Nanobody mutations against a helicase associated domain-containing protein from Prevotellaceae

A methionine on the first helix of the target is the landmark of this site, and the starting nanobody gathers several phenylalanines around it. The target is a helicase associated domain-containing protein from Prevotellaceae, possibly a single domain of it, and the binder is a 122-residue VHH. All structures and binding outcomes described here are computed, and none is measured.

Target sequence: MTQSERWQMQYGQVMAFIATNHRRPSKYYAEERLLWHWLRRNIKLMSKGELPIERKEKFEALIALDEKYRRVNQFK

Starting nanobody: QVQLQESGGGLVQAGGSLRLSCAASGRARDIAFYGWFRQAPGKEREFVAAVFVVVNYTYNADSVKGRFTISRDNAKNTVSLQMNSLKPEDTAVYYCAAEYPGRGSLGEFEYWGQGTQVTVSS

The two are predicted to dock like this:
Amino acid sequence: MTQSERWQMQYGQVMAFIATNHRRPSKYYAEERLLWHWLRRNIKLMSKGELPIERKEKFEALIALDEKYRRVNQFK
Amino acid sequence: QVQLQESGGGLVQAGGSLRLSCAASGRARDIAFYGWFRQAPGKEREFVAAVFVVVNYTYNADSVKGRFTISRDNAKNTVSLQMNSLKPEDTAVYYCAAEYPGRGSLGEFEYWGQGTQVTVSS
Repeated sequence: MTQSERWQMQYGQVMAFIATNHRRPSKYYAEERLLWHWLRRNIKLMSKGELPIERKEKFEALIALDEKYRRVNQFK
Repeated sequence: QVQLQESGGGLVQAGGSLRLSCAASGRARDIAFYGWFRQAPGKEREFVAAVFVVVNYTYNADSVKGRFTISRDNAKNTVSLQMNSLKPEDTAVYYCAAEYPGRGSLGEFEYWGQGTQVTVSS
């Protein structure tokens, strides 16, 4: 797989995780740690303005989904 | 466990079309994503396309972009690959693959079908 294809697969895996579990992956669960590292790395790239332009819109949608569930979970 | 069974392979002339199907049975309800891969004789298995079930997102490899379309039918637990404008270099065994949410190896699939042969003659 190309680097772009790998990023798209990893994006899809994290999106599916959040949509299914209604939370982001956690570093405290071994089976989630690779997803958590990917998420943290891309958050850092975005905050530095270094996330490639072709990835920005998708990654922002992922962050918005995470924020949506974070707000909902505050009321539980 | 999930079992995957491909169908729809065959012989087709260059420029033609085929539609592959992948039926998922067993524990198919919680599958997070499906993929299609292919392997030509003497080559490494390569990624073709993926669909992410919950978020309805698809992605195609550059080599098939604009020619192949992956889709799913949740009612029947099936995933399809529509292959148009086929070329001799598309000749390969095509594999359906699936994975559950939260699996550790990014970009890897644990569950695979037996494969279906696609042969494109010039």

Residues are numbered sequentially along each chain, without an antibody numbering scheme. The landmark is target Met9, which touches binder Phe33 (CDR1), Phe47 (framework), Ala50 and Phe52 (CDR2), and Phe109 (CDR3). Binder Tyr57 and Tyr59 lie along the same target helix, while binder Leu106 reaches across to target Leu35 and Trp38. Every mutation is made in the binder, and each candidate is built on and compared with the incumbent, the best design so far.

1. G104I is predicted to be harmless, with no clear gain. Gly104 in CDR3 only grazes target Leu34, and the isoleucine only grazes target Glu31. Elsewhere, binder Phe33 loses its contact with target Met9. The added hydrophobic bulk apparently finds no surface to bury itself against, and the starting design remains the incumbent.

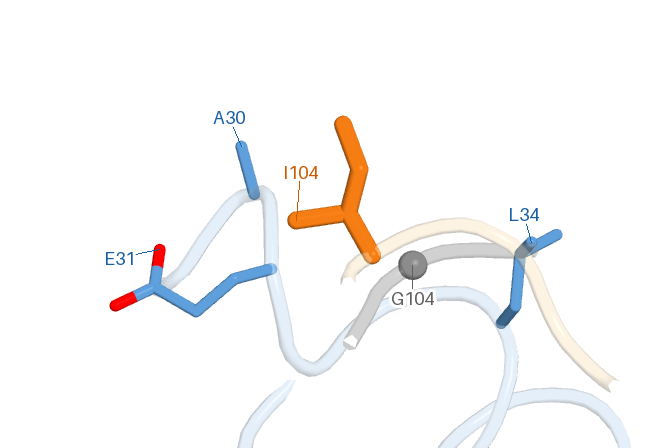
G104I near target Ala30, Glu31 and Leu34, with the old side chain in gray, the new one in orange and target residues in blue. Each close-up shows one of several predicted models, with close polar atoms joined by dashes; a bond that most other predictions lack is treated as absent in the text.

2. L106K leaves predicted binding about the same. Leu106 in CDR3 rests against target Gln10, Leu35 and Trp38, whereas the lysine lies against target Leu34, and binder Pro101 picks up a contact with target Thr20. Lysine's long hydrocarbon stem may stand in for some of the leucine's nonpolar surface. The mutation is not kept.

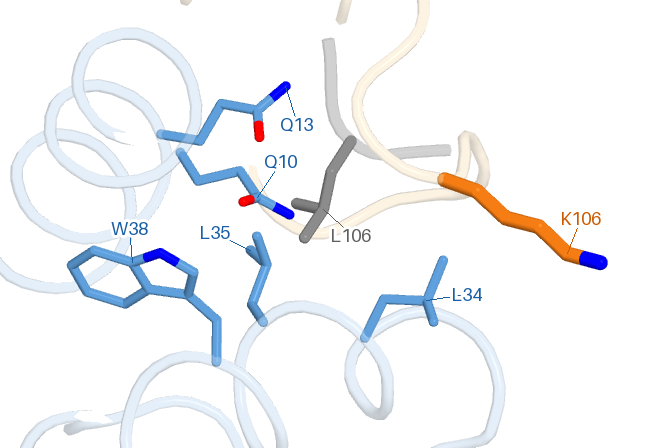
L106K with target Gln10, Gln13, Leu34, Leu35 and Trp38.

3. R103Y+L106Q is predicted to bind worse. In the incumbent, Arg103 of CDR3 brushes target Gln13 and Glu31, and Leu106 sits by target Leu35 and Trp38. The candidate cannot be placed reliably on the target, so its contacts are unknown. It removes a positive charge near a glutamate and brings an amide to a largely nonpolar patch, and either could be responsible. Both mutations are dropped.

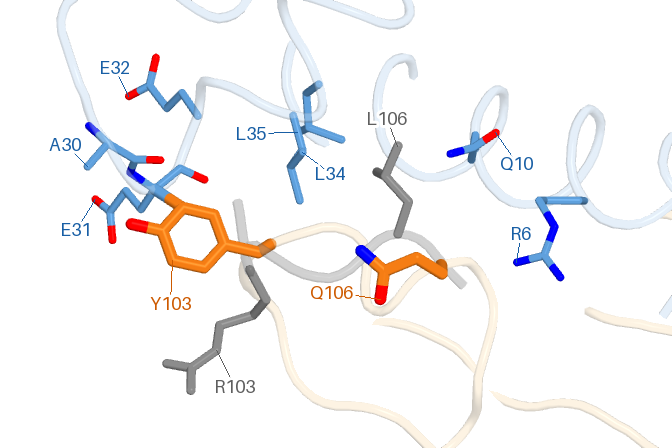
R103Y+L106Q with target Arg6, Gln10, Glu31, Glu32, Leu34 and Leu35.

4. With F52H+L106E, the modelled interaction gets weaker. Phe52 in CDR2 covers target Met9, Gly12 and Gln13, where the absence of a side chain on the glycine lets a flat ring approach the helix closely. Histidine is smaller and more polar, and glutamate at 106 would bring a negative charge toward target Leu35 and Trp38. No dependable pose emerges, and the two effects cannot be separated. The incumbent stands.

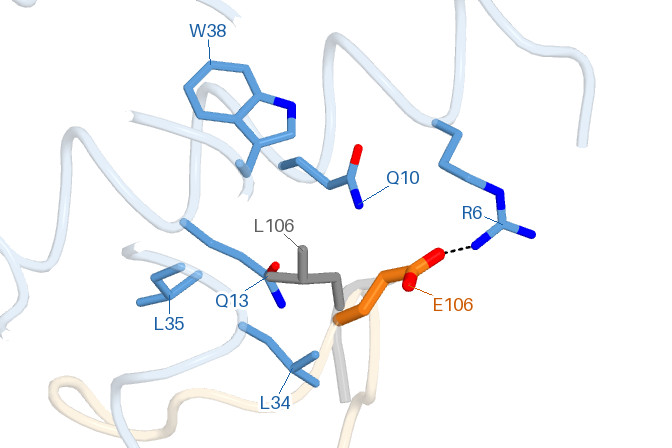
L106E with target Arg6, Gln10, Gln13, Leu34, Leu35 and Trp38.

5. Y59W+L106F is expected to be a weaker binder. Tyr59 in CDR2 lies against target Glu5 and Gln8, and Leu106 against target Gln10, Leu35 and Trp38. Both replacements are larger, rigid aromatics that might crowd surfaces already in contact. The candidate's placement is too uncertain to confirm this or to single out one mutation, and it is discarded.

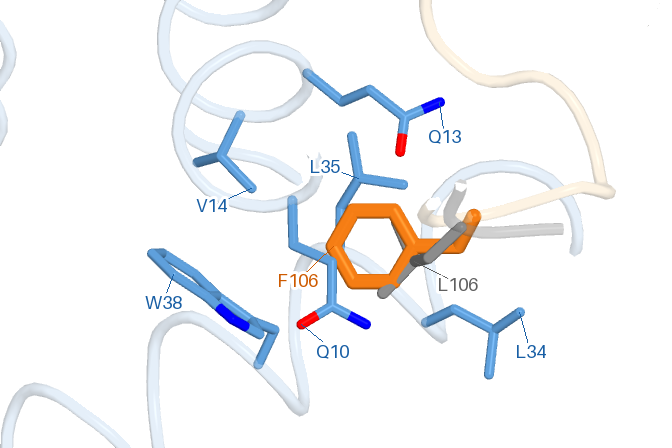
L106F with target Gln10, Gln13, Val14, Leu34, Leu35 and Trp38.

6. F52S+Y59Q is predicted to diminish binding. It removes the Phe52 ring from target Met9, Gly12 and Gln13, and the Tyr59 ring from target Glu5 and Gln8. The model no longer settles on a trustworthy arrangement. Smaller polar side chains plausibly leave too much of this helix uncovered, although the share of each mutation is unknown. Neither is carried forward.

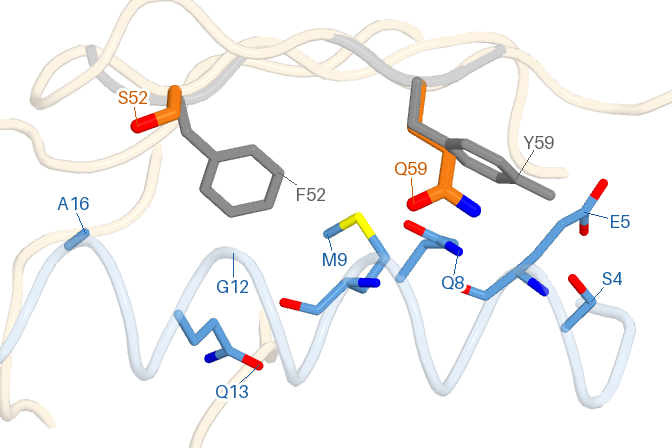
F52S+Y59Q, laid onto the earlier design's pose, with target Glu5, Gln8, Met9, Gly12 and Gln13.

7. Y57Q is predicted to be harmful. Tyr57 in CDR2 hydrogen-bonds to target Gln8 and Lys58 while leaning against target Tyr11 and Lys58, and without it the pose becomes uncertain. Glutamine can also form hydrogen bonds, but it is shorter, more flexible and offers no aromatic face. Because the mutation is made alone, it suggests that this position needs the ring and its well-placed hydroxyl. Tyr57 is retained.

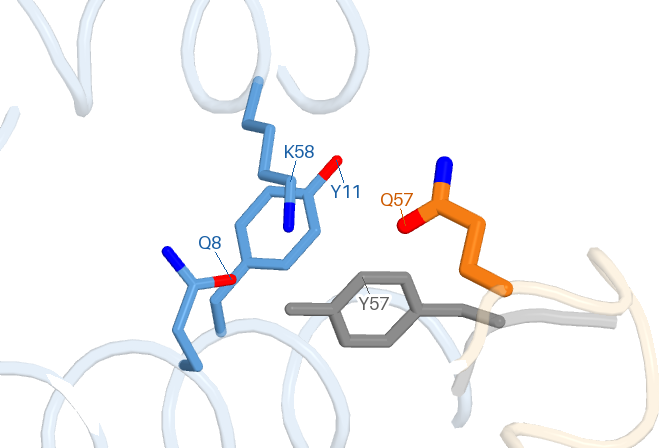
Y57Q with target Gln8, Tyr11 and Lys58.

8. For A32E+V55L, the prediction is weaker binding. Ala32 in CDR1 makes glancing contact with target Ala16, and Val55 in CDR2 rests on target Met15. The candidate yields no reliable complex. Glutamate may be too large and charged for a spot beside an alanine, or leucine may have an unsuitable shape for the surface at Met15. The starting design is still the incumbent.

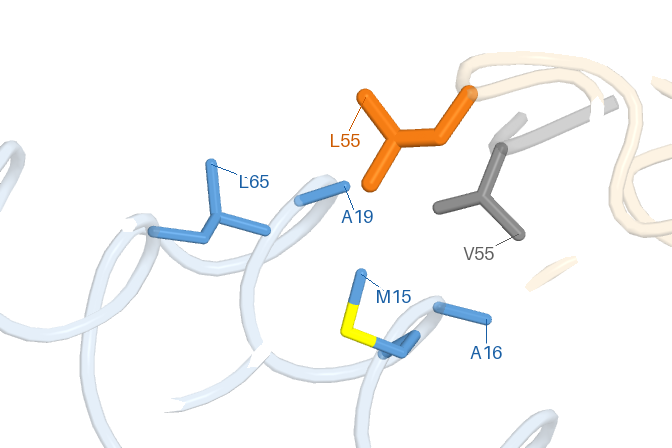
V55L with target Met15, Ala16, Ala19 and Leu65.

9. V55I+G102F is predicted to boost binding greatly. Ile55 keeps the valine's contact with target Met15 and extends it to Gly12 and Ala16. In CDR3, Gly102 only skims target Phe17, Glu31 and Leu35, whereas the phenylalanine settles against Phe17 and Glu31. Binder Val54 gives up its contact with target Ala19. Both mutations add nonpolar surface where there seems to be room, and isoleucine does so while keeping valine's branching next to the backbone, which leucine lacks. Neither is tested alone, so the credit belongs to the pair. This candidate becomes the incumbent.

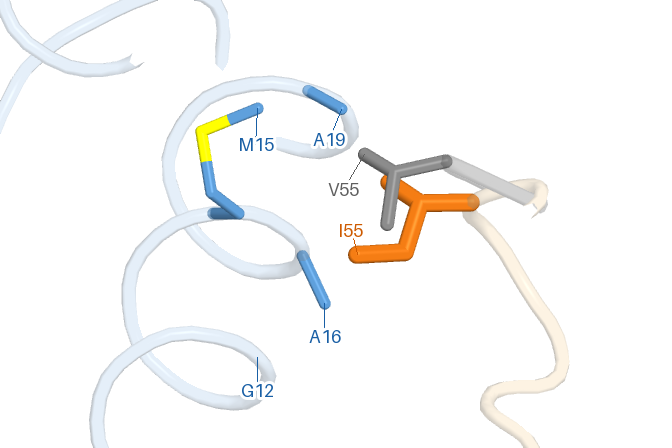
V55I with target Gly12, Met15, Ala16 and Ala19.

10. R103D+G104I is predicted to bind far worse. In the new incumbent, Arg103 has no consistent target contact and Gly104 is only lightly in touch with target Leu34. The candidate has no credible pose, so contacts do not explain the loss. G104I alone is neutral in the starting design, which casts suspicion on R103D, though the background now differs. Aspartate could be repelled by nearby target Glu31 or could alter the shape of the loop. The pair is rejected.

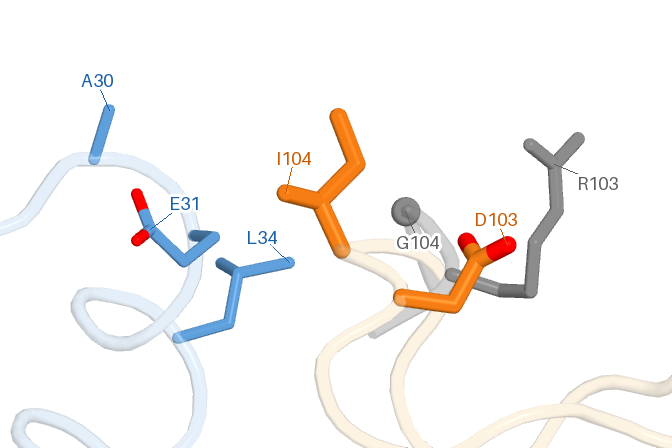
R103D+G104I with target Ala30, Glu31 and Leu34.

11. The modelled interaction gets much weaker with Y59S+R103L. Serine removes the ring that lies along target Glu5 and Gln8, and leucine removes the charge of Arg103, which has no stable partner on the target. The position of the binder becomes doubtful. Replacements at 59 and 103 consistently accompany predicted losses, but always in pairs, so the case for either original residue is circumstantial. The incumbent is unchanged.

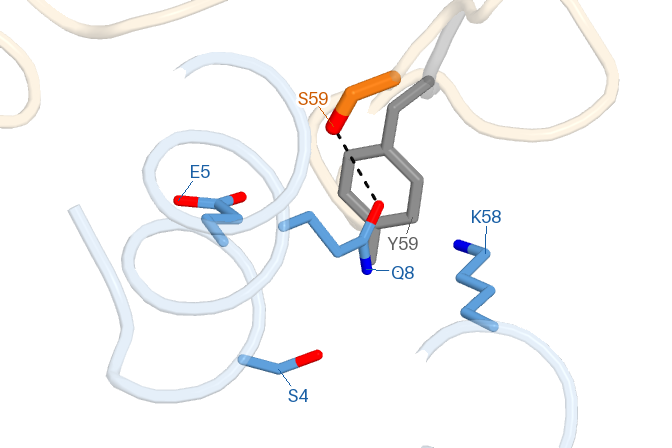
Y59S with target Ser4, Glu5, Gln8 and Lys58.

12. F33Y is predicted to be helpful. The CDR1 ring contacts target Met9 and Gln13 both before and after, and no new hydrogen bond appears, so the contacts do not account for the gain. One possibility is that a hydroxyl suits the partly polar surroundings of Gln13 while the ring continues to cover the methionine. Tyr33 joins Ile55 and Phe102 in the incumbent.

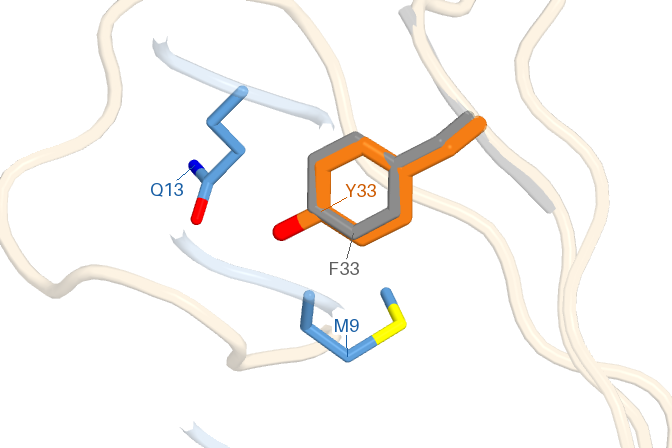
F33Y with target Met9 and Gln13.

13. V54S is expected to give a stronger binder. Val54 in CDR2 by now only brushes target Thr20, and the serine is similarly peripheral, near target Ala16 and Thr20. Binder Ile55 loses its contact with target Gly12, and binder Tyr57 no longer leans on target Lys58, although their hydrogen bond persists. These changes offer no direct explanation. A small polar residue may simply suit an exposed rim better than a valine that buries little. The candidate takes over as the incumbent.

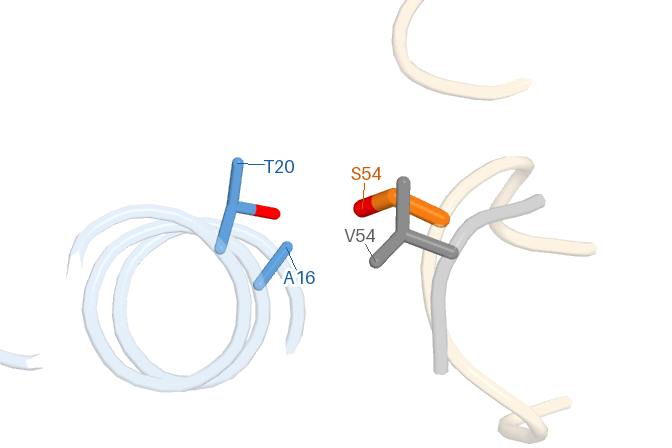
V54S with target Ala16 and Thr20.

14. F102Y makes no appreciable difference to predicted binding. Phenylalanine and tyrosine both sit against target Phe17, Glu31 and Leu35. The shared ring appears to do the work, with the hydroxyl accommodated but adding nothing evident. The incumbent keeps Phe102.

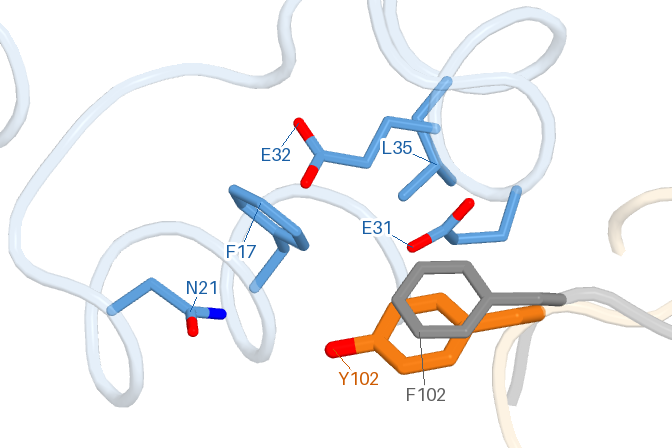
F102Y with target Phe17, Asn21, Glu31, Glu32 and Leu35.

15. E99L+F102Y is predicted to diminish binding sharply. Glu99 in CDR3 has no lasting contact with the target, and the leucine merely grazes target Gln13. Tyr102 stays against target Phe17 and Leu35, loses Glu31 and forms a hydrogen bond to Asn21. Since F102Y alone is neutral in the same incumbent, E99L is the likely cause, and the new hydrogen bond does not compensate. The glutamate may help to organize CDR3, a role that target contacts would not reveal. Neither mutation is adopted.

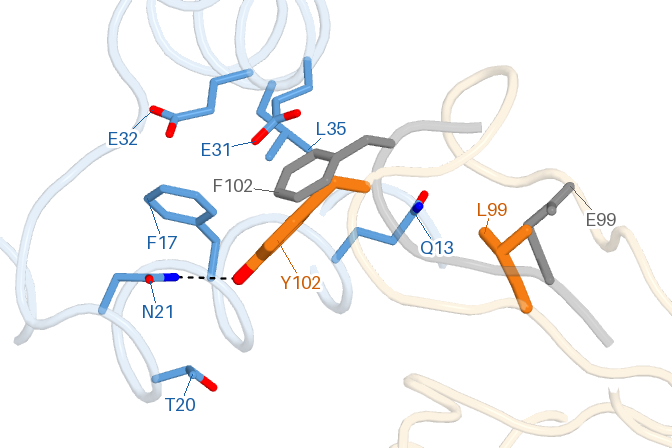
E99L+F102Y with target Gln13, Phe17, Thr20, Asn21, Glu31 and Leu35.

16. F52M is expected to make a much weaker binder. Phe52 covers target Met9, Gly12 and Gln13, but the binder shifts in this candidate, and Met52 lies against target Gln13, Leu34 and Leu35. Binder Phe47 and Ala50 lose target Met9, and binder Ile55 loses target Met15. New hydrogen bonds, from binder Tyr33 to target Gln13 and from binder Ser54 to the backbone of target Glu31, do not make up the difference. Together with the histidine and serine candidates, this suggests that hydrophobicity alone is insufficient and that the flat phenyl ring holds the binder in register. Phe52 stays.

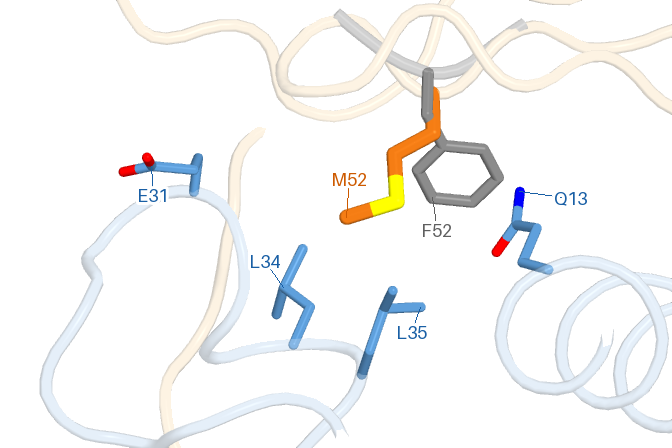
F52M, with the old binder laid onto the new pose, beside target Gln13, Glu31, Leu34 and Leu35.

The best design overall is candidate 13, which carries F33Y+V54S+V55I+G102F. It is predicted to bind far better than the starting nanobody, and its interface is modelled with confidence.

Final nanobody: QVQLQESGGGLVQAGGSLRLSCAASGRARDIAYYGWFRQAPGKEREFVAAVFVSINYTYNADSVKGRFTISRDNAKNTVSLQMNSLKPEDTAVYYCAAEYPFRGSLGEFEYWGQGTQVTVSS

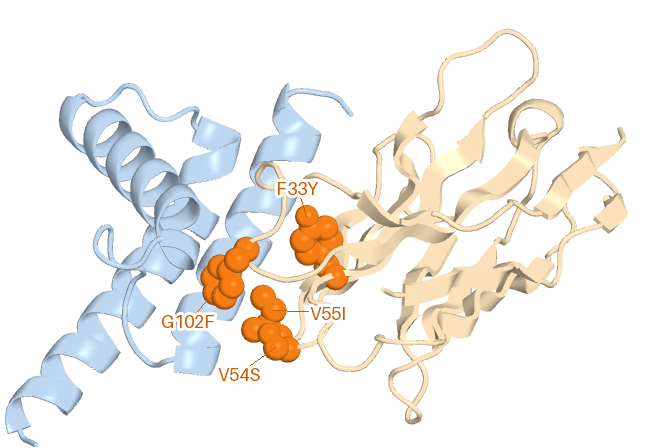
The whole final complex, with the target in pale blue, the binder in pale orange and the side chains that differ from the start as orange spheres.

The predictions favor a binder that covers the target's first helix with aromatic rings. Target Met9 is enclosed by binder Tyr33, Phe47, Ala50, Phe52 and Phe109. Single mutations support phenylalanine at binder position 52, tyrosine over phenylalanine at 33, and tyrosine at 57, where it hydrogen-bonds to target Gln8 and Lys58. Binder Tyr59, against target Glu5 and Gln8, is supported only by paired mutations.

Further along the site, the predictions favor the combination of isoleucine at binder position 55, over target Met15 and Ala16, with an aromatic ring at 102, against target Phe17, Glu31 and Leu35. Phenylalanine and tyrosine serve about equally at 102, and serine is preferred to valine at the rim position 54. Binder Leu106 suits the patch around target Leu35 and Trp38, although lysine is tolerated in the starting design. The final model also has a hydrogen bond from the backbone of binder Gly107 to target Gln13 and a salt bridge from binder Glu108 to target Arg6, neither probed by mutation.

The predictions argue against giving up the rings at binder positions 52 and 57, and show no benefit from isoleucine at 104. They also advise caution in replacing binder Glu99 and, less certainly, Arg103, because a charged loop residue may matter even when it has no steady contact with the target.